# Side-chain edits in a minibinder against D-alanyl-D-alanine dipeptidase

The chosen site on D-alanyl-D-alanine dipeptidase from Acidithiobacillus thiooxidans posed a problem of mixed chemistry. Its helices and loops placed nonpolar side chains beside polar ones, so a binder had to cover greasy surface without stranding groups that need water or a hydrogen-bond partner. All structures and effects described here came from a structural model and, though plausible, remain untested predictions.

Target sequence: MLRVIKTNEFDVIIDLMYSKNTNVFGKALYPQFSECKLHTDAAICLQRASKLLKPLGLKIKIFDAYRPQSIQKQMWEMIPNGKYLADPKIGSNHSRGVALDISLIDANQCELSFGTAIDEMDVKSHHFNLEVDQESYHNRLTLLSIMVGAGFKYINNEWWHYELPNSKEYPLLDDSL

Starting binder, with 66 residues in three helices: PADEDKKDVLRKMLSALTPEEYEEFREMFYEYFGGRDPDDIDDMDDEDNDEFFELLIRFLLLLRAR

Here is the predicted structure of the unmutated complex.
Amino acid sequence: MLRVIKTNEFDVIIDLMYSKNTNVFGKALYPQFSECKLHTDAAICLQRASKLLKPLGLKIKIFDAYRPQSIQKQMWEMIPNGKYLADPKIGSNHSRGVALDISLIDANQCELSFGTAIDEMDVKSHHFNLEVDQESYHNRLTLLSIMVGAGFKYINNEWWHYELPNSKEYPLLDDSL
Amino acid sequence: PADEDKKDVLRKMLSALTPEEYEEFREMFYEYFGGRDPDDIDDMDDEDNDEFFELLIRFLLLLRAR
């Protein structure tokens, strides 16, 4: 069951990148004011992550979460490349409601540096890449610590992506959700 | 996630620290856990693992402040 992620309830910032035209596809793929949603199990883990961050003065900034299968198909039709996107026939864990793309902001509302931008598909965006500056490297480790400590797992190629460890046990969800 | 997945991530994070950073973290860990070493990770339960992550987060923030 999908749950709407409200900023005040989860102590997060929501800035959905596919609601804007500045993403890699050059167009808004979500309607304006689309809601950020997660499966209930992922939402519980997100709350744990926010609790761990609170005494540190940090908040999660969410760029994507639940992604309808029709949107995944549109993305694939625009960039049919398995290095960048999951083939819709296989499905994305975002379409199971159990994955999210995130960064961190500090108490001054400033986004922490991570060395590459979200969706920058490059080897420098891989976890444990030593070519990024030391501040960005430590920020990646901080985010990794928080998210894994909260119950998520990372994927090697994307410092911003986190998902439930048992993601494949969750069904791909209908777009009507 | 499973205990082994959390421990595997902790091991990777520790190996990503420089030797100087690791030794500093080891002293902090020793004091926090009352004489334990991060190498004892296999003997730690879920509550210990959560405290391990919290301590490592605090350490990384100290490094960030430098």
């Amino acid at each position: 069951m999908l749950r709407v992620i409200k900023t005040n309830e989860f102590d997060v910032i929501i800035d959905l990148m596919y609601s804007k035209n500045t993403n890699v596809f050059g167009k808004a793929l979500y309607p304006q004011f689309s809601e950020c949603k997660l499966h209930t199990d992922a939402a519980i883990c997100l709350q744990r992550a926010s609790k761990l961050l609170k005494p540190l003065g940090l908040k999660i900034k969410i760029f994507d979460a639940y992604r309808p299968q029709s949107i995944q198909k549109q993305m694939w039709e625009m960039i049919p490349n398995g290095k960048y996107l999951a083939d819709p026939k296989i499905g994305s864990n975002h379409s199971r409601g159990v994955a999210l793309d995130i960064s961190l902001i500090d108490a001054n509302q400033c986004e922490l540096s991570f060395g590459t931008a979200i969706d920058e598909m490059d080897v420098k965006s891989h976890h444990f890449n030593l070519e990024v500056d030391q501040e960005s490297y430590h920020n990646r480790l901080t985010l990794l610590s928080i998210m894994v400590g909260a119950g998520f797992k990372y994927i090697n190629n994307e410092w911003w992506h986190y998902e439930l460890p048992n993601s494949k046990e969750y069904p791909l969800l209908d777009d009507s959700l | 996630p499973a205990d082994e997945d959390k421990k595997d991530v902790l091991r990777k994070m520790l190996s990503a620290l420089t030797p100087e950073e690791y030794e500093e973290f080891r002293e902090m860990f020793y004091e926090y856990f009352g004489g334990r070493d991060p190498d004892d990770i296999d003997d730690m339960d879920d509550e210990d693992n959560d405290e391990f992550f919290e301590l490592l987060i605090r350490f990384l923030l100290l490094l960030r402040a430098r």

Each mutant carried one binder edit and was compared with the reference, the best design at that point.

## F to I at position 53

Changing F to I at position 53 was predicted to impair binding. In helix 3, the phenyl ring had rested against target S145, V148 and G149, whereas the mutant could not be placed reliably. Glycine leaves room on a helix surface, which a flat ring probably filled better than a short, branched side chain.

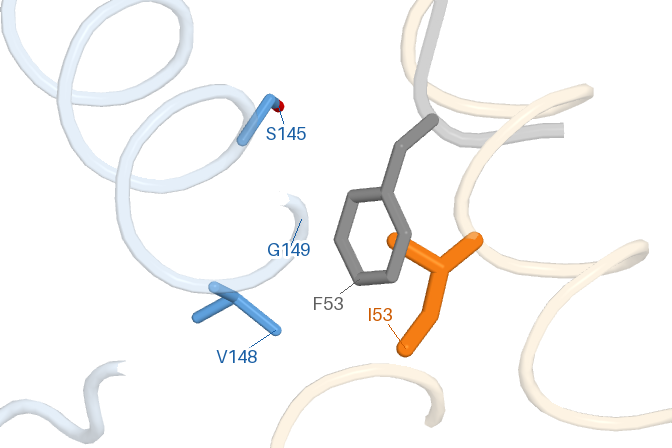
F to I at position 53 is shown with target S145, V148 and G149, with the old side chain gray, the new one orange and target residues blue. Here and below, any dashes link polar atoms that lie close in one sampled model; the text counts only contacts that most of the models share.

## L to F at position 60

The mutant with L to F at position 60 was expected to be a stronger binder and became the reference. Leucine in helix 3 had contacted target L141; phenylalanine kept that contact and added target H138. The broader ring plausibly suited a patch that was both aliphatic and aromatic.

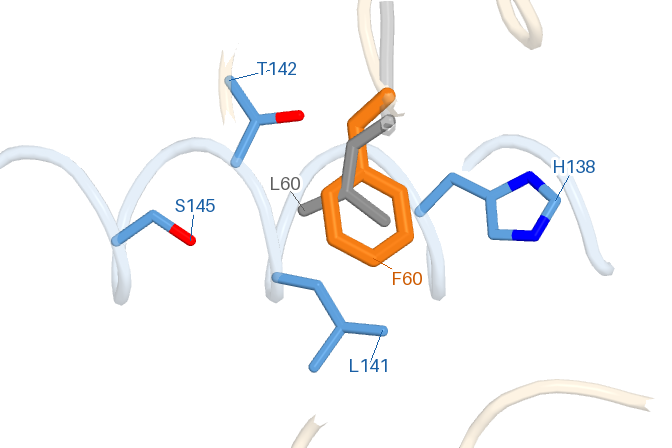
L to F at position 60 is shown with target H138, L141, T142 and S145.

## L to F at position 56

L to F at position 56, also in helix 3, was predicted to improve binding and was carried forward. Both side chains only grazed target S145, so the contacts did not explain the gain.

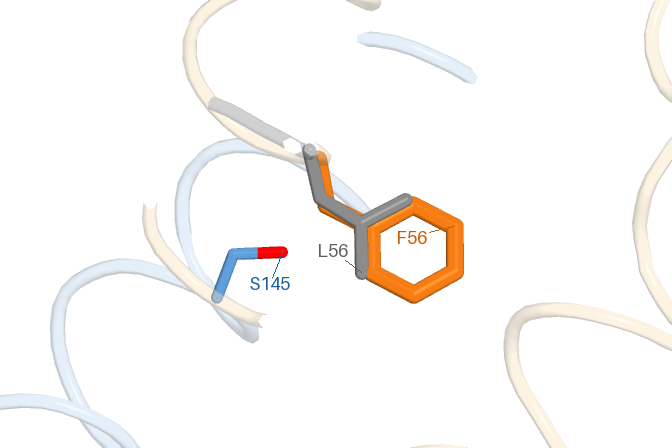
L to F at position 56 is shown beside target S145.

## K to F at position 6

With K to F at position 6, the design was expected to be a weaker binder. This helix 1 residue traded a faint contact with target V148 for one with target Y154, and the pose shifted. Binder V9 and M13 gained contact with target F128, and the binder K12 backbone hydrogen-bonded to target Y137. However, V9 left target L144, V148 and Y154, a loss that apparently outweighed the gains.

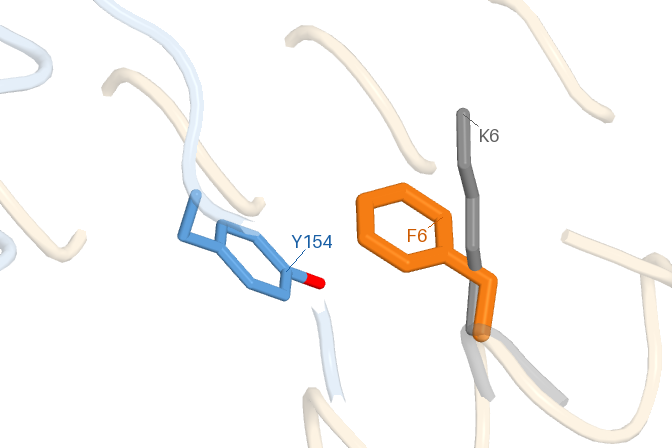
K to F at position 6 is shown near target Y154, with the old binder laid onto the new pose.

## I to L at position 57

The edit of I to L at position 57 was predicted to impair binding. Isoleucine in helix 3 had packed against target L56, S145 and I146, and leucine lost S145. Because the two are isomers, the position of the branch probably mattered more than hydrophobicity.

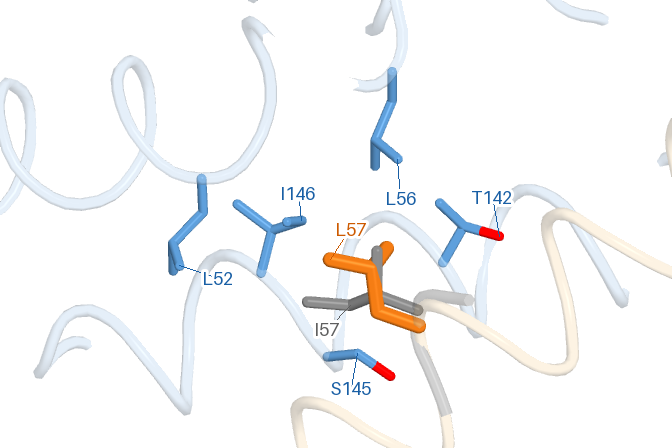
I to L at position 57 is shown with target L52, L56, T142, S145 and I146.

## V to S at position 9

V to S at position 9 yielded what was expected to be a much weaker binder. Valine in helix 1 had nestled against target L144, V148 and Y154, while serine met target F128 instead. Binder K12 also lost its hydrogen bond to target Y154, and binder M13 left target L141. A small hydroxyl side chain seemed unable to hold the helix on this nonpolar patch.

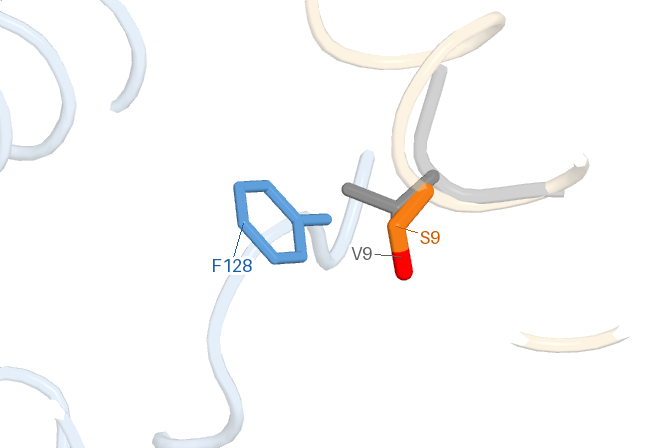
V to S at position 9 is shown near target F128, with the old binder laid onto the new pose.

## A to K at position 16

Changing A to K at position 16 was predicted to impair binding severely. The alanine methyl in helix 1 had fitted against target F128, Y137 and L141, and the mutant had no dependable pose. This snug, largely nonpolar spot probably could not accommodate a long, charged side chain.

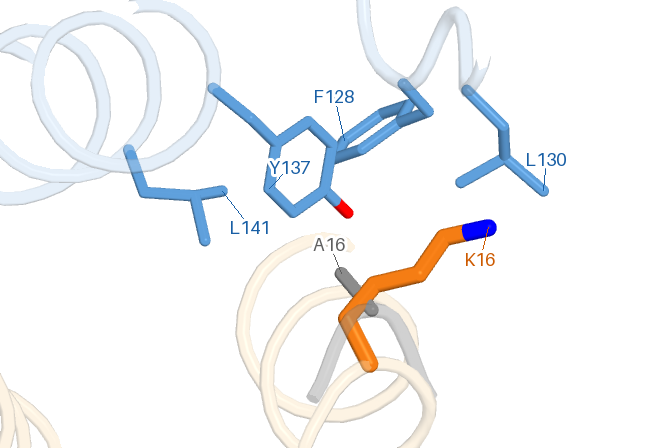
A to K at position 16 is shown with target F128, L130, Y137 and L141.

## E to M at position 21

The mutant with E to M at position 21 was expected to be a weaker binder. Glutamate in helix 2 had hydrogen-bonded to target H138, whereas methionine merely lay against it. Nonpolar contact appeared a poor substitute for the carboxylate's bond.

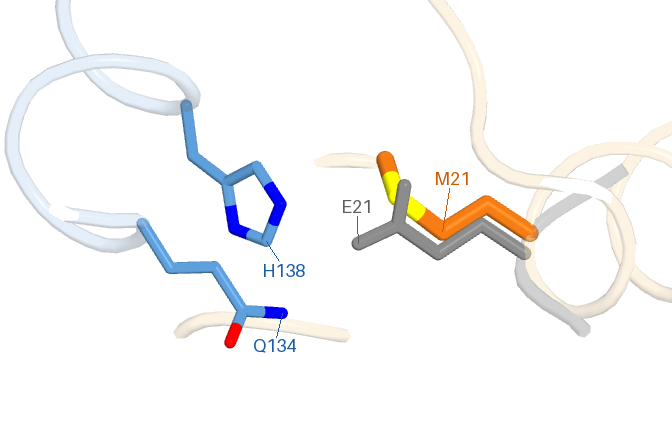
E to M at position 21 is shown with target Q134 and H138.

## F to W at position 53

F to W at position 53 was predicted to impair binding greatly. Tryptophan retained target S145 and V148 but lost G149. Binder V9 also came away from target V148, although binder R64 gained target L58. Taken with the isoleucine mutant, this suggested a space shaped for a phenyl ring, with the indole too bulky to settle in.

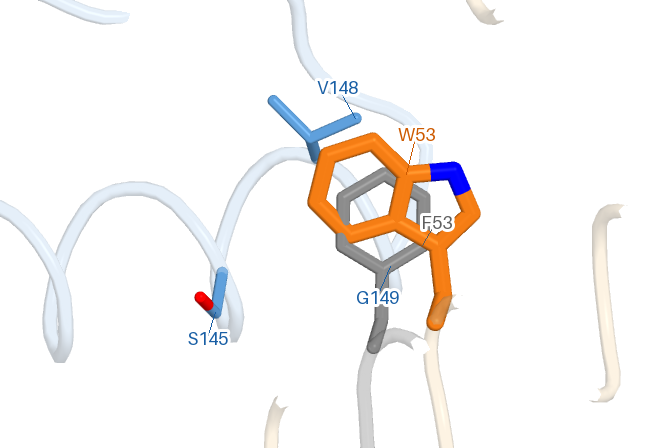
F to W at position 53 is shown with target S145, V148 and G149.

## R to Y at position 64

With R to Y at position 64, a far weaker binder was expected. Arginine at the end of helix 3 had only brushed target L58, L112 and N139, yet the mutant's placement was uncertain. Such light contacts hardly explained the loss, though arginine's charge or flexibility may have mattered.

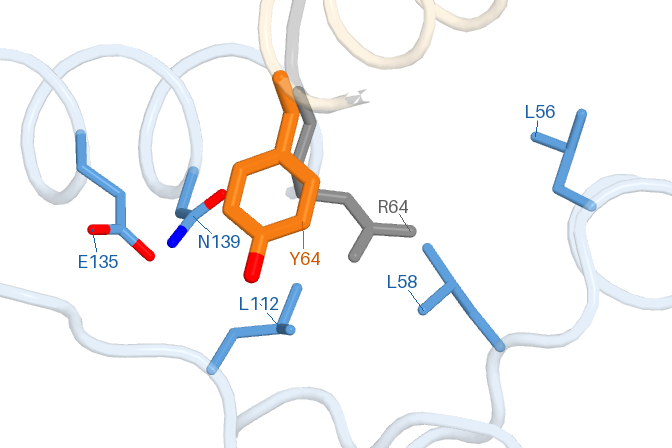
R to Y at position 64 is shown with target L56, L58, L112, E135 and N139.

## D to M at position 5

The edit of D to M at position 5 was predicted to improve binding and joined the reference. Aspartate in helix 1 had made no lasting target contact, while methionine lightly touched target V148, F152, K153 and P165. A flexible, uncharged side chain may have extended the nonpolar interface at its edge.

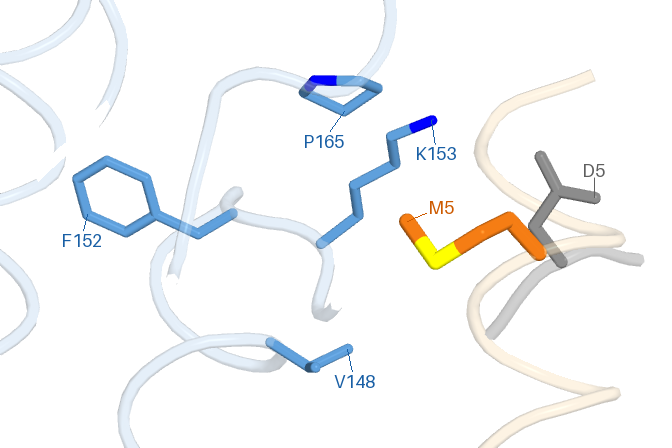
D to M at position 5 is shown with target V148, F152, K153 and P165.

## M to I at position 13

M to I at position 13 gave a mutant expected to be a stronger binder, and it became the reference. Methionine had contacted target L141, L144 and S145. Isoleucine kept only L144, but binder M5 now packed against target V148. The more compact side chain may have let helix 1 seat better.

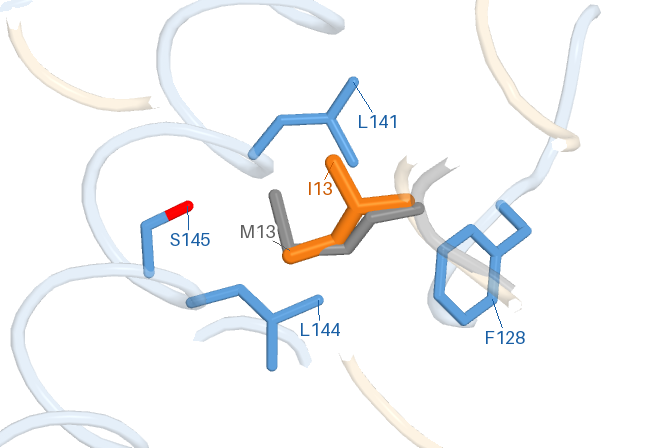
M to I at position 13 is shown with target F128, L141, L144 and S145.

## L to V at position 10

Changing L to V at position 10 was predicted to impair binding. Neither residue made steady contact with the target, so the interface offered no explanation. Valine's smaller size or lower helix propensity may have unsettled helix 1.

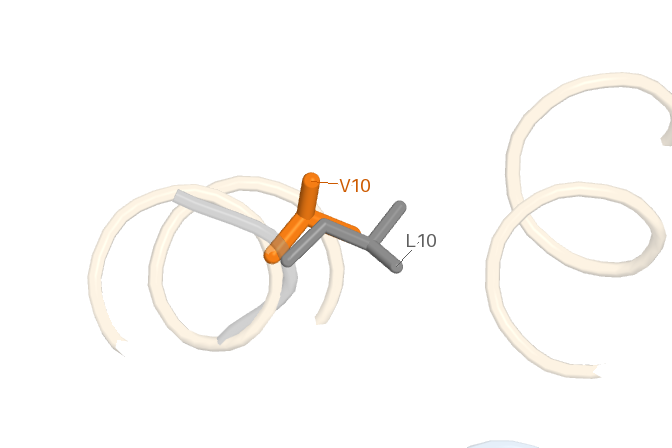
L to V at position 10 is shown with no target residue close enough to draw.

## E to R at position 54

E to R at position 54 was predicted to leave binding about the same and was not retained. Both helix 3 side chains leaned on target L52, presumably through their methylene groups, which would make the sign of the charge unimportant.

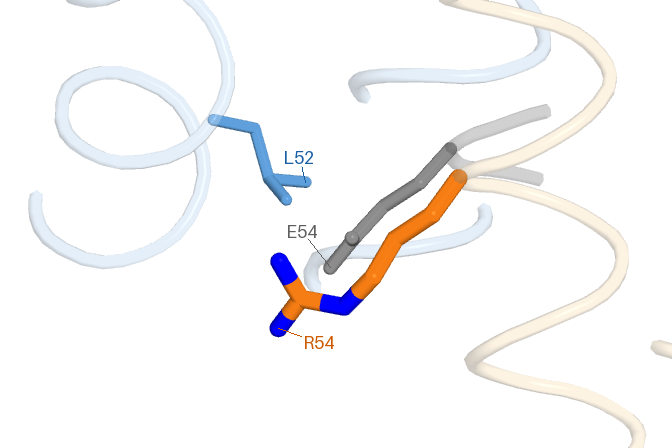
E to R at position 54 is shown beside target L52.

## Y to D at position 30

The mutant with Y to D at position 30 was expected to bind about as well as the reference, which stayed in place. Neither helix 2 residue steadily engaged the target. Binder M5 lost its packing against target V148, apparently at little cost.

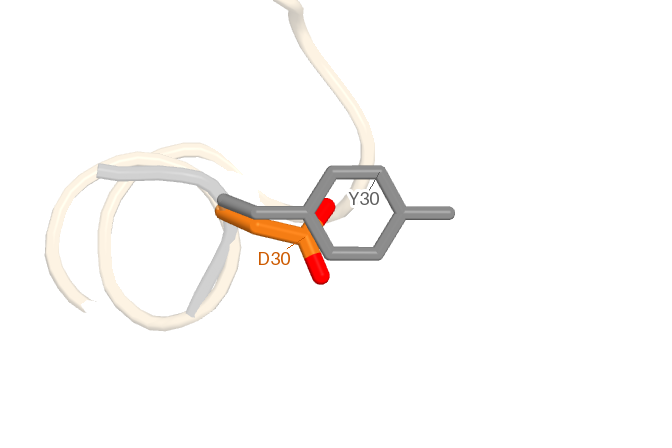
Y to D at position 30 is shown with no target residue close enough to draw.

## A to I at position 2

For A to I at position 2, no appreciable change in binding was predicted, and the edit was set aside. Alanine at the start of helix 1 had no persistent target contact, whereas isoleucine reached target G151. This peripheral contact seemed to add little.

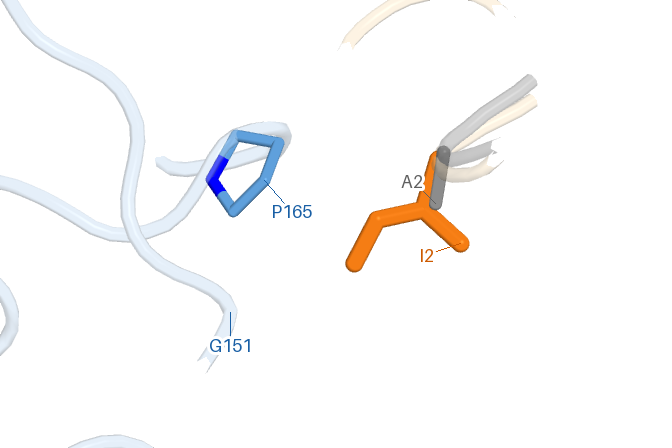
A to I at position 2 is shown with target G151 and P165.

## The final design and what the target favored

The best design combined D to M at position 5, M to I at position 13, L to F at position 56 and L to F at position 60. Its interface was modelled with confidence, and it was expected to be a much stronger binder than the starting design.

Final sequence: PADEMKKDVLRKILSALTPEEYEEFREMFYEYFGGRDPDDIDDMDDEDNDEFFELFIRFFLLLRAR

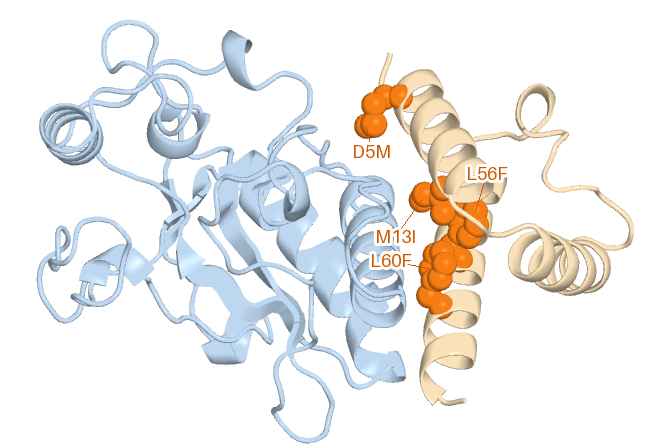
The final complex is shown with the target pale blue, the binder pale orange and the side chains that differ from the start as orange spheres.

The predictions favored closely fitted nonpolar side chains along target L141 to G149 and the neighboring aromatic residues. In binder helix 1, this meant valine at position 9 against target L144, V148 and Y154, compact isoleucine at 13, small alanine at 16 and methionine at the edge at 5. In helix 3, it meant isoleucine at 57 and phenylalanine at 53, 60 and, for unclear reasons, 56.

Polar contacts bordered this core in the final model. Binder E21 hydrogen-bonded to target Q134 and H138, binder R64 formed a salt bridge with target D106, and binder K12, which was never edited, hydrogen-bonded to target Y154.

The predictions argued against polar or charged replacements at binder positions 9 and 16, reshaped side chains at 53 and 57, aromatic rings at 6 and 64, methionine in place of E21, and valine in place of L10. Positions 2, 30 and 54 tolerated the edits tried. Overall, side-chain fit appeared to matter more than added bulk or hydrophobicity.